# Antibody substitutions against an ArnR1-like winged helix-turn-helix protein

The target is an ArnR1-like winged helix-turn-helix domain-containing protein from *Candidatus* Nitrosocosmicus oleophilus.

Target sequence: MLLSLKEDLIVKILEISKEGIAKSKIFESLTYLSKSQINRTLAYIVDNRMLQFTEINLQYVTTDKGLSYLEDRYNQKL

Starting Fv, with heavy (HC) and light (LC) chains each numbered sequentially: VH: QVQLQQSGTELVMPGASVKMSCKASGYTSTNSFMHWVKQRPGQGLEWIGSILSSVDYISHNEKFKGKATLTVDESSSTAYMQLSSLTSEDSAVYFCSRRHYDDDAMEYWGQGTSVTVSS VL: DIVLTQSPAILSVSPGERVSFSCRASQNVGNFLHWYQQRTNESPRLIIKYASQLESGIPSRFSGSGSGTDFTLSINSVESEDIADYYCQQTDDTPRTFGGGTKLELK

Modelled complex:
């Protein structure tokens, strides 16, 4: 079974955000994608509680739900 | 203090469409989701969907895809919901509600727009 | 969809009594459960978020507890202004869903 491109982007964002990351660093990690695509995906991940954004720190951090999503994806690959 | 002012009562015919508005004022945060909620008379609350217009993000309850269309006019700080192909099942009070980007709970609510689909 | 079952449908109490509202989720929702108050002809008002966090401006007689599937909203001494419908809402998974509500009324 092939992974969807959207799911691959979600996984990548969750992986790089585990310890907190600024939006600009997310963009730098995904230079071949448009900013609008990245921003829409961030909104989806935040809205689904897999990623948390803190306005005080201006950082994204992967949540426990996001970590569970990553574990599920890794397990499905096996 | 954030205030959400919704448009007035609608009496409409079956099969028609209606577009209601929700204007935000007093708001200081730019990163907020606008939600829409349906409440039929004497019944509970049902989530319709949410929109974060700054990034063209919309989420719908699948039950309302095709029924409800969510948009925002950023220049007027006004969110809109259009209901199409109206039936008696669409007669309800519709609320807009707003939450901060980093909070799940719906903190601010409009006063509701009553829609009555005539028989 | 995650179903939230609120019981009982109606609570009848006298002023000053302690009252508890039950919300049971069809699956584990962690602490992503919120409570709203809706007085007659008013919009809903957030009172408790994340199971137990009292919203700013809400009287301290309100409290929330629970996690996972069983949640409780409590008012330790009911006042007449508390007469309303109470709804729980989960935000753990999409679609966001509400319970069917519990009506609080005076005897």
């Amino acid at each position: 079974m092939l992974l969807s491109l959207k799911e691959d982007l979600i996984v990548k964002i969750l992986e790089i955000s585990k310890e907190g990351i600024a939006k600009s660093k997310i963009f730098e990690s995904l230079t071949y994608l448009s900013k609008s695509q990245i921003n829409r995906t961030l909104a989806y991940i935040v809205d689904n509680r897999m990623l948390q954004f803190t306005e005080i720190n201006l950082q994204y951090v992967t949540t426990d739900k996001g970590l569970s999503y990553l574990e599920d994806r890794y397990n499905q690959k096996l | 203090q954030v205030q959400l002012q919704q448009s007035g009562t609608e009496l409409v015919m079956p099969g028609a469409s209606v577009k209601m508005s929700c204007k935000a004022s007093g708001y200081t945060s730019t990163n907020s989701f606008m939600h829409w909620v349906k409440q039929r008379p004497g019944q509970g609350l049902e989530w319709i969907g949410s929109i974060l217009s700054s990034v063209d993000y919309i989420s719908h309850n699948e039950k309302f895809k095709g029924k409800a269309t969510l948009t925002v006019d950023e220049s007027s700080s006004t969110a809109y919901m259009q209901l199409s192909s109206l039936t008696s099942e669409d007669s309800a009070v519709y609320f807009c509600s707003r939450r901060h980007y980093d909070d799940d709970a719906m903190e601010y609510w409009g006063q509701g727009t009553s829609v009555t689909v005539s028989s | 969809d995650i179903v939230l079952t609120q019981s009982p449908a109606i609570l009848s109490v006298s002023p000053g009594e302690r009252v508890s509202f039950s919300c049971r989720a069809s699956q584990n929702v962690g602490n992503f459960l919120h409570w709203y108050q809706q007085r007659t002809n008013e919009s809903p008002r957030l009172i408790i978020k994340y199971a137990s966090q009292l919203e700013s401006g809400i009287p301290s007689r309100f409290s929330g507890s629970g996690s996972g599937t069983d949640f409780t909203l409590s008012i330790n001494s009911v006042e007449s202004e508390d007469i309303a419908d109470y709804y729980c809402q989960q935000t753990d998974d999409t679609p966001r869903t509400f319970g069917g509500g519990t009506k609080l009324e005076l005897k």

All structures and outcomes here come from prediction rather than measurement.

## Step 1: HC Asp104→Thr and LC Thr94→Ala

HC Asp104, in CDR-H3, packs against target Arg49, while LC Thr94, in CDR-L3, hydrogen-bonds to target Asn48. The variant ranks better than the start and becomes the current lead.

HC Thr104 keeps the packing, LC Ala94 makes no lasting contact, and HC Asp102 gains a hydrogen bond to target Tyr60. Other contacts come and go, leaving the gain unexplained.

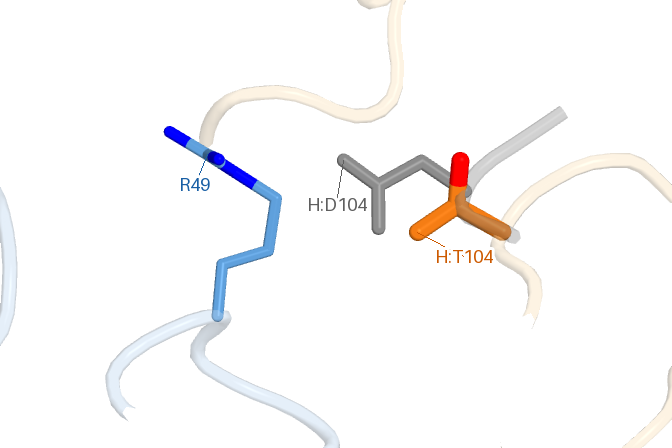
HC Asp104→Thr beside target Arg49, with the old side chain gray, the new one orange and the target blue. These views use one predicted model apiece and draw its polar contacts as dashes; only those that persist from model to model count as bonds in the text.

## Step 2: HC Val55→Thr and HC Asp102→Ser

HC Val55, in CDR-H2, rests on target Asn39 and Arg40. HC Asp102 touches target Phe53 and bonds to Tyr60. The modelled interaction gets stronger, and both substitutions stay.

HC Thr55 retains only Asn39, but HC Asp56 now forms a salt bridge with Arg40. HC Ser102 hydrogen-bonds to target Gln52 and Glu55, while HC Tyr101 takes over the Tyr60 bond. Removing a negative charge near Glu55 may help.

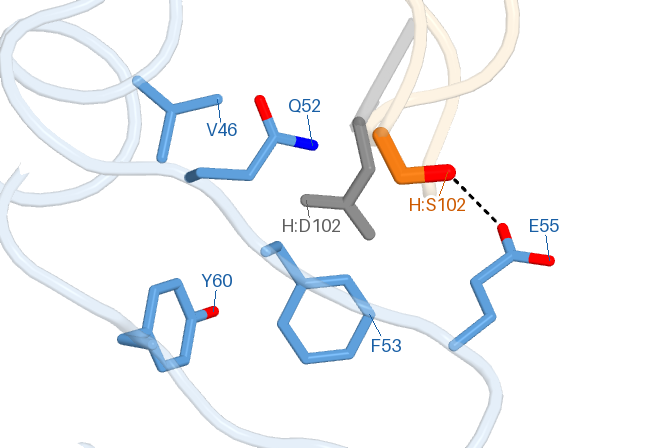
HC Asp102→Ser with target Gln52, Phe53, Glu55 and Tyr60.

## Step 3: HC Thr55→Phe and LC Asp93→Thr

HC Thr55 touches only target Asn39, and LC Asp93 forms a salt bridge with target Lys65. This pair ranks better and is carried forward.

HC Phe55 spreads across target Lys23, Asn39, Leu42 and Ala43 and makes a backbone hydrogen bond with Arg40. HC Asp56 adds a bond to target Ser36. Covering this helical surface with a ring plausibly outweighs the lost salt bridge, as LC Thr93 only grazes Lys65.

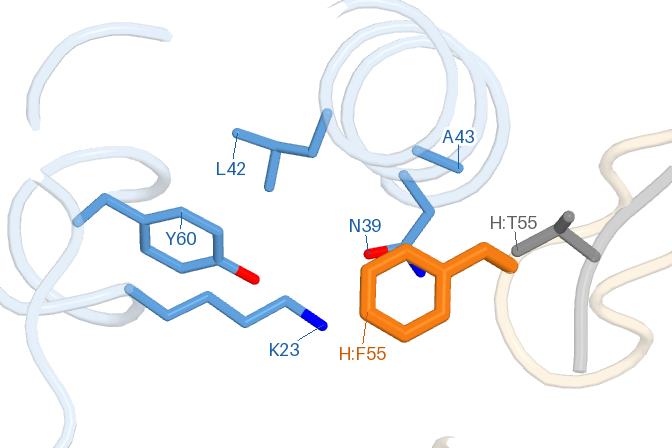
HC Thr55→Phe with target Lys23, Asn39, Leu42 and Ala43.

## Step 4: HC Tyr101→Lys and HC Thr104→Val

HC Tyr101 lies against target Val46, Phe53 and Tyr60, hydrogen-bonding to the last. HC Thr104 contacts target Arg49. The variant ranks far worse, so the current lead stands.

No reliable binding arrangement emerges. Lysine probably suits this hydrophobic patch poorly, although the valine may contribute.

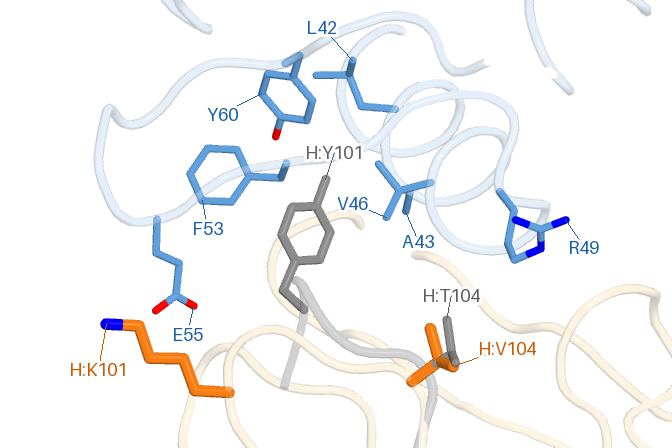
HC Tyr101→Lys and HC Thr104→Val, overlaid on the earlier pose, with target Val46, Arg49, Phe53 and Tyr60.

## Step 5: HC Ser54→Ala and HC Thr104→Ser

HC Ser54 brushes target Asn39, and HC Thr104 packs against target Arg49. The modelled interaction gets much weaker, and neither substitution is kept.

HC Ser104 loses Arg49, HC Phe55 loses target Lys23, and HC Ala54 remains peripheral. These small losses hardly explain so large a drop.

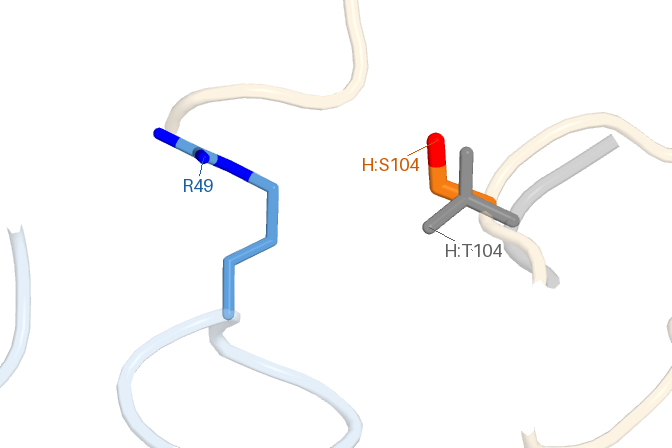
HC Thr104→Ser beside target Arg49.

## Step 6: HC Arg99→Ser and LC Asp92→Gly

HC Arg99 forms a salt bridge with target Asp47. LC Asp92 forms one with target Arg49 and makes backbone hydrogen bonds to Arg49 and Lys65. The pair ranks far worse and is dropped.

The complex cannot be placed with confidence. Two salt-bridging side chains disappear together, and glycine may loosen CDR-L3, so the cause is ambiguous.

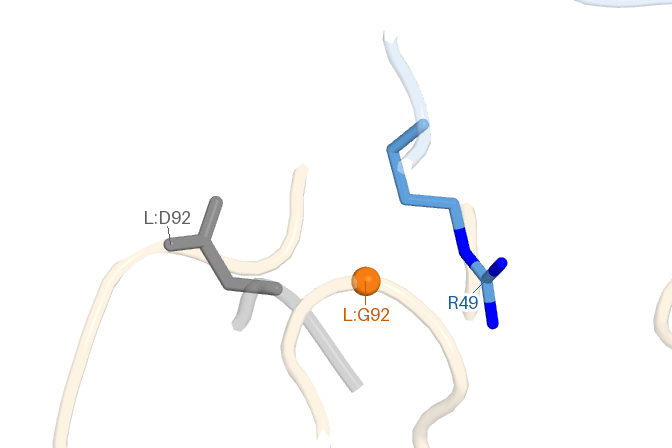
LC Asp92→Gly beside target Arg49.

## Step 7: HC Tyr101→Glu, LC Phe32→Asp and LC Asp92→Trp

HC Tyr101 covers the target's Val46, Phe53 and Tyr60. LC Phe32, in CDR-L1, packs on target Arg49, which LC Asp92 holds by a salt bridge. Ranking far worse, this variant is discarded.

HC Glu101 keeps only Phe53. LC Asp32 bridges to Arg49, while LC Trp92 contacts only target Lys65. The replacement salt bridge seemingly cannot offset the lost aromatic packing and LC Asp92 contacts.

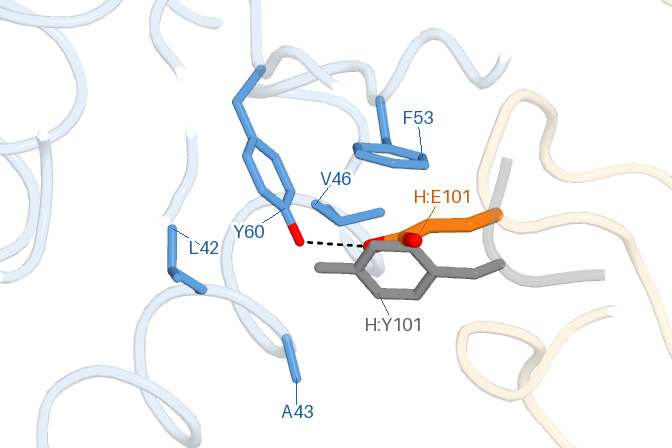
HC Tyr101→Glu with target Val46, Phe53 and Tyr60.

## Step 8: HC Ile58→Thr, LC Gly30→Asp and LC Pro95→Val

None of these residues touches the target consistently. The modelled interaction gets stronger, and all three substitutions enter the current lead.

LC Asp30 forms a salt bridge with target Arg49, whereas the other two still make no contact. LC Asp92 adds a bridge to target Lys65, and LC Ala94 settles against target Asp47 with a backbone hydrogen bond. HC Thr104 leaves Arg49. Better charge pairing may help, as may freeing CDR-L3 from its proline.

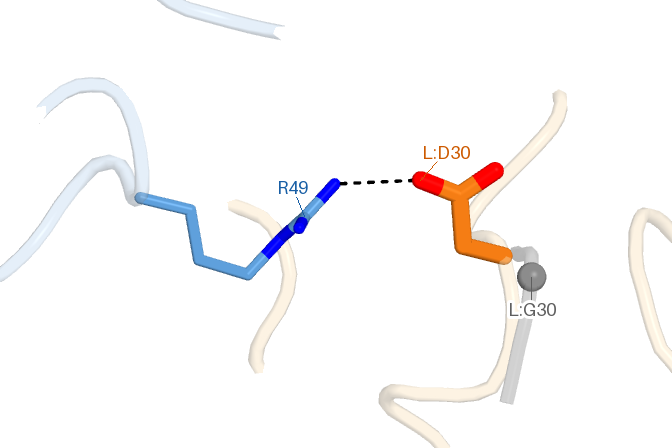
LC Gly30→Asp beside target Arg49.

## Step 9: LC Asp92→Ala and LC Ala94→Asn

LC Asp92 bridges target Arg49 and Lys65. LC Ala94 fits against target Asp47, with backbone bonds to it and Asn48. The result ranks far worse and is set aside.

The binder shifts. LC Ala92 offers only a backbone bond to Arg49, and LC Asn94 scarcely reaches Asp47 or Asn48. Lost charge and added bulk could both unseat the loop.

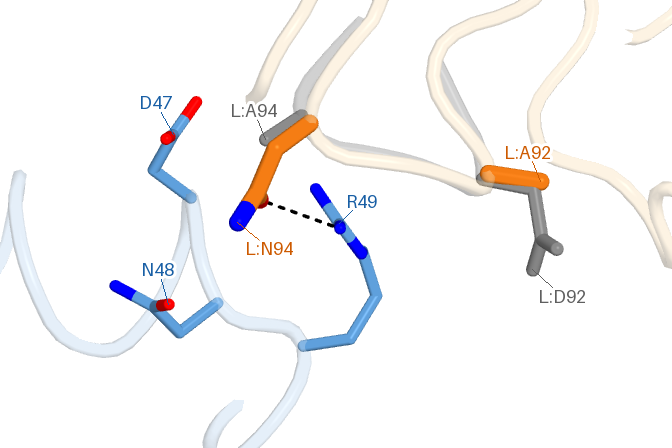
LC Asp92→Ala and LC Ala94→Asn with target Asp47, Asn48 and Arg49, the old binder overlaid on the new pose.

## Step 10: HC Phe55→Val and LC Asp92→Thr

HC Phe55 covers target Lys23, Asn39, Leu42 and Ala43, while LC Asp92 pairs with target Arg49 and Lys65. The modelled interaction weakens greatly, leaving the current lead unchanged.

HC Val55 reaches only Asn39, and HC Asp56 loses its bonds to target Ser36 and Arg40. LC Thr92 makes backbone bonds but no salt bridges. Both sites probably pay a price.

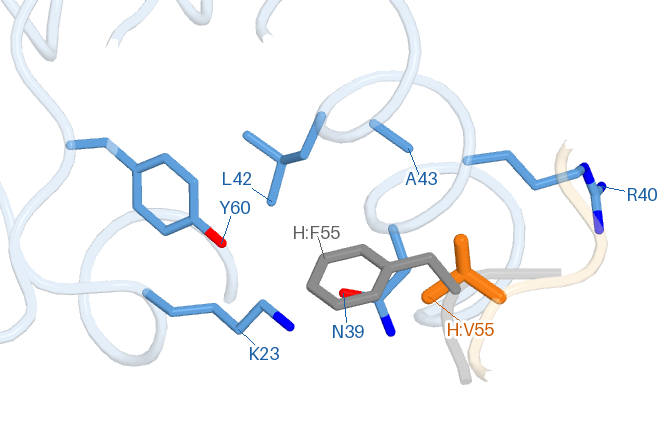
HC Phe55→Val with target Lys23, Asn39, Arg40, Leu42 and Ala43.

## Step 11: HC Thr30→Ala, LC Phe32→Tyr and LC Thr91→Ser

HC Thr30, in CDR-H1, has no regular target contact. LC Phe32 packs on target Arg49, which LC Thr91 just skims. The variant ranks about the same and is not adopted.

The replacements reproduce those contacts, as might be expected when the ring against Arg49 is preserved.

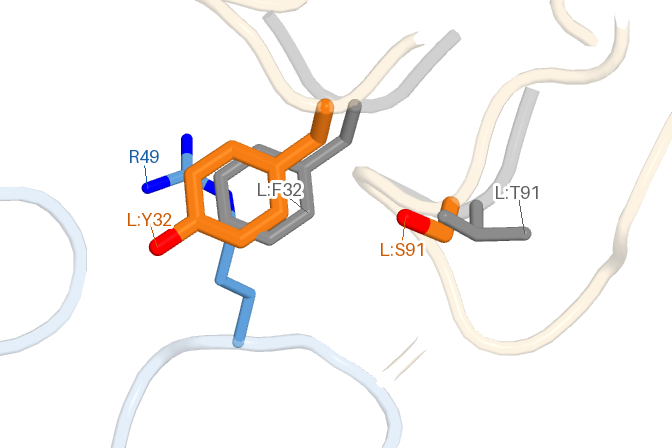
LC Phe32→Tyr and LC Thr91→Ser beside target Arg49.

## Step 12: HC Leu52→Pro and LC Phe32→Tyr

HC Leu52 lightly touches target Ala43, and LC Phe32 rests on target Arg49. This combination ranks far worse and is abandoned.

HC Pro52 packs on Ala43, and LC Tyr32 adds a hydrogen bond to Arg49. However, HC Phe55 loses target Lys23 and its Arg40 bond, and HC Asp56 loses target Ser36. Since step 11 tolerates the tyrosine, proline distorting CDR-H2 is the likelier cause.

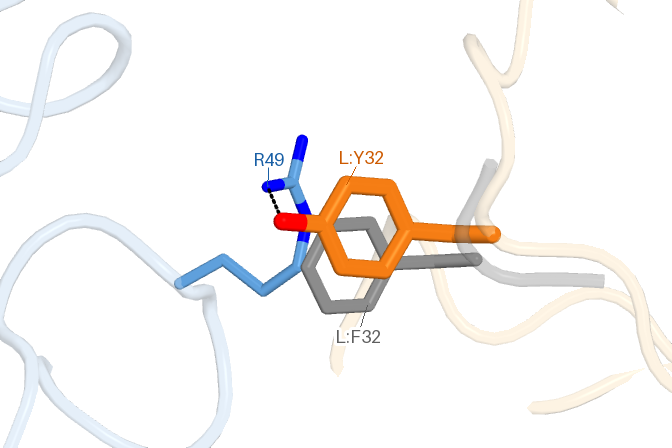
LC Phe32→Tyr beside target Arg49.

## Step 13: HC Phe55→Met, HC Tyr57→Val and LC Phe32→Trp

HC Phe55 covers the patch around target Leu42. HC Tyr57 packs on target Ala43, Tyr44 and Asp47, hydrogen-bonding to Asp47. LC Phe32 contacts target Arg49. The modelled interaction gets far weaker, and nothing is retained.

No dependable pose is found. Removing both CDR-H2 rings may strip too much packing from the target helix, though the tryptophan could also interfere.

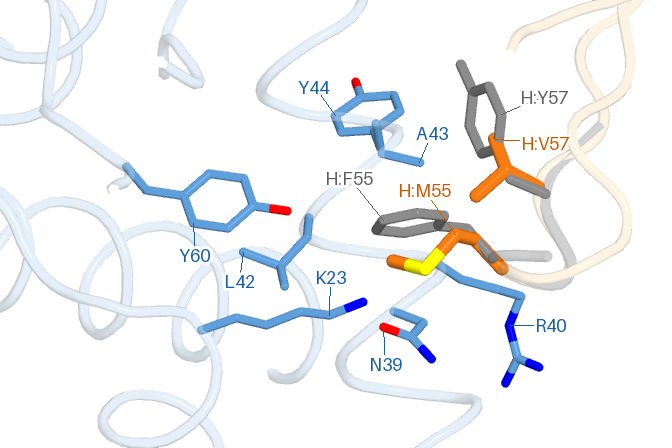
HC Phe55→Met and HC Tyr57→Val, overlaid on the earlier pose, with target Lys23, Asn39, Leu42, Ala43 and Tyr44.

## Step 14: HC Thr30→Ala, HC Arg99→Gln and LC Phe32→Tyr

HC Thr30 makes no stable contact, HC Arg99 bridges to target Asp47, and LC Phe32 packs on target Arg49. The variant ranks better and becomes the current lead.

LC Tyr32 keeps the packing, while HC Ala30 and HC Gln99 make no lasting contact, so the contacts do not explain the gain. Comparison with step 11 points toward the glutamine, although LC position 91 also differs. The lost salt bridge appears dispensable, perhaps because LC Arg96 already pairs with Asp47.

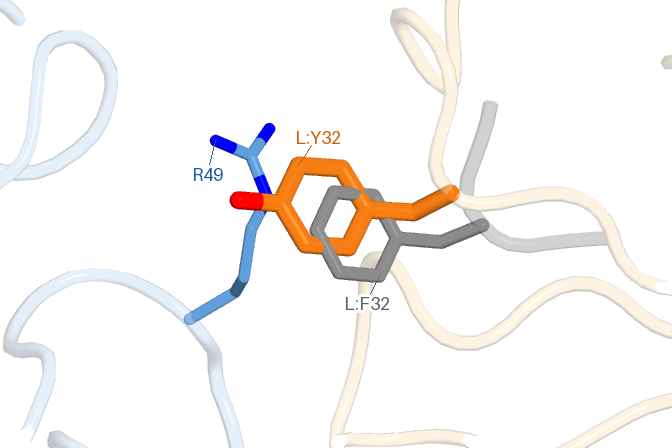
LC Phe32→Tyr next to target Arg49.

## Step 15: HC Phe55→Trp, HC Tyr101→Phe and LC Tyr32→Glu

These rings contact, respectively, the target's Leu42 patch, its Val46, Phe53 and Tyr60 patch, and Arg49. The trio ranks far worse and is rejected.

HC Trp55 keeps its contacts and adds Tyr60. HC Phe101 still packs but cannot hydrogen-bond to Tyr60. LC Glu32 bridges to Arg49, and LC Arg96 loses its bond to the target Asp47 backbone. Crowding, the missing hydroxyl or the lost LC ring might each outweigh the additions.

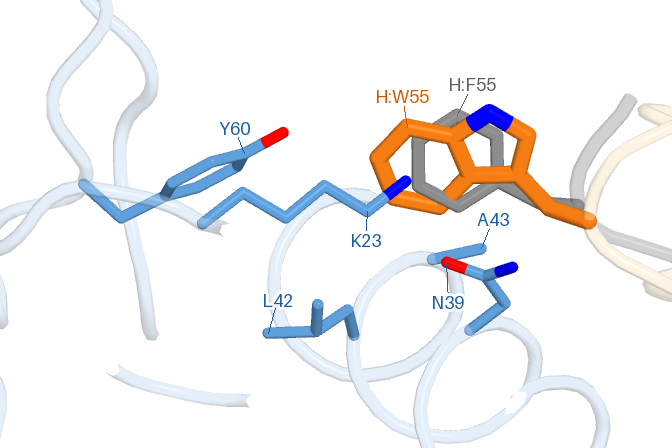
HC Phe55→Trp with target Lys23, Asn39, Leu42, Ala43 and Tyr60.

## Step 16: HC Ser54→Met, HC Tyr57→Ser and HC Tyr101→Val

HC Ser54 grazes target Asn39, HC Tyr57 spans target Ala43, Tyr44 and Asp47, and HC Tyr101 covers target Val46, Phe53 and Tyr60. The modelled interaction becomes much weaker, so the current lead remains.

The binder's placement is uncertain. Serine and valine probably cannot fill the space left by two tyrosines.

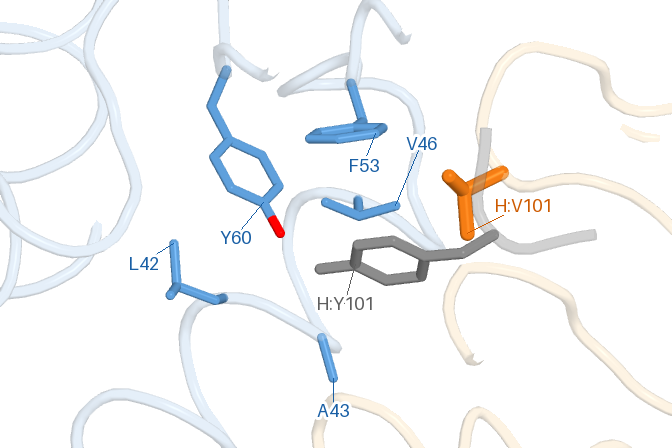
HC Tyr101→Val with target Val46, Phe53 and Tyr60.

## Step 17: HC Tyr57→Val and LC Arg96→Met

Both residues hydrogen-bond to target Asp47, with HC Tyr57 adding helix packing and LC Arg96 a salt bridge. The pair ranks far worse and is not kept.

No convincing complex forms, plausibly because Asp47 loses two polar partners to nonpolar side chains.

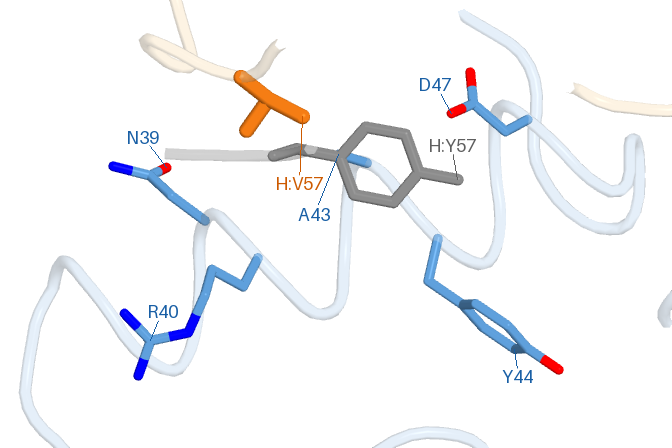
HC Tyr57→Val with target Ala43, Tyr44 and Asp47.

## Step 18: HC Ser50→Arg and LC Ala94→His

HC Ser50, in CDR-H2, sits at the edge of target Asp47, while LC Ala94 nestles against Asp47 and bonds to Asn48. The modelled interaction weakens sharply, and both substitutions are dropped.

The prediction yields no trustworthy pose. Although arginine could complement Asp47, two larger side chains probably overcrowd this spot.

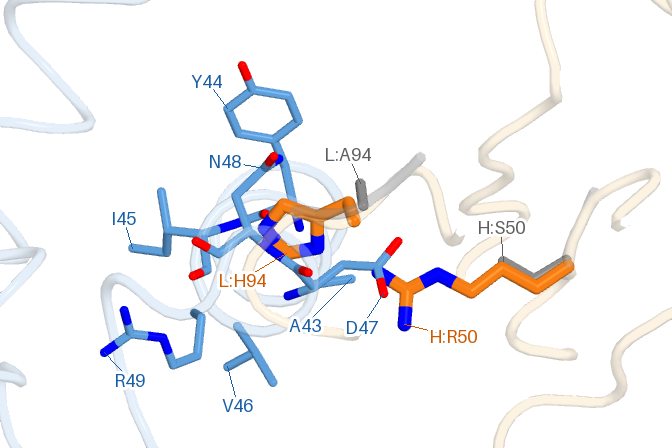
HC Ser50→Arg and LC Ala94→His, overlaid on the earlier pose, with target Asp47, Asn48 and nearby residues.

## The overall best design

The step 14 design ranks far better than the start and has a confidently predicted interface. It carries HC Thr30→Ala, Val55→Phe, Ile58→Thr, Arg99→Gln, Asp102→Ser and Asp104→Thr, plus LC Gly30→Asp, Phe32→Tyr, Asp93→Thr, Thr94→Ala and Pro95→Val.

Final sequence: VH: QVQLQQSGTELVMPGASVKMSCKASGYTSANSFMHWVKQRPGQGLEWIGSILSSFDYTSHNEKFKGKATLTVDESSSTAYMQLSSLTSEDSAVYFCSRQHYSDTAMEYWGQGTSVTVSS VL: DIVLTQSPAILSVSPGERVSFSCRASQNVDNYLHWYQQRTNESPRLIIKYASQLESGIPSRFSGSGSGTDFTLSINSVESEDIADYYCQQTDTAVRTFGGGTKLELK

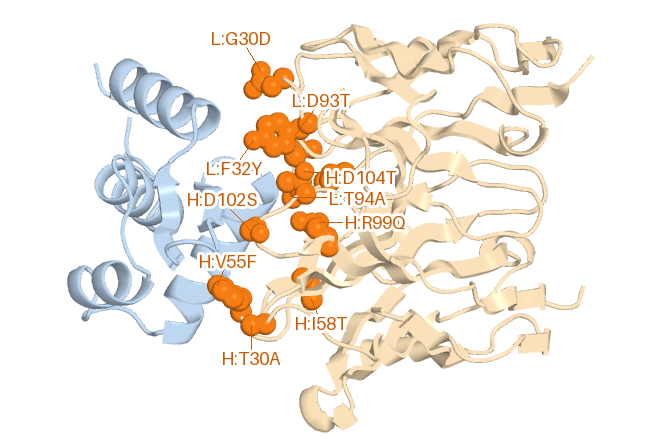
The final complex, with the target pale blue, the binder pale orange and side chains that differ from the start as orange spheres.

## What this target wants from a binder

Because substitutions always come in groups, individual preferences are inferences. The predictions favor three heavy-chain rings: HC Phe55 over target Lys23, Asn39, Leu42 and Ala43; HC Tyr57 over Ala43, Tyr44 and Asp47; and HC Tyr101 over Val46, Phe53 and Tyr60. Neutral HC Ser102 suits the neighborhood of target Glu55.

They also favor acids facing the target's basic residues: HC Asp56 at Arg40, LC Asp30 at Arg49, and LC Asp92 at Arg49 and Lys65, with a ring at LC position 32 against Arg49. Target Asp47 is best served by LC Arg96, HC Phe33 packing and a small LC Ala94, without needing HC Arg99.

The predictions disfavor shrinking or charging the interface rings, removing the LC Asp92 carboxylate, adding bulk near target Asp47, and placing proline at HC position 52.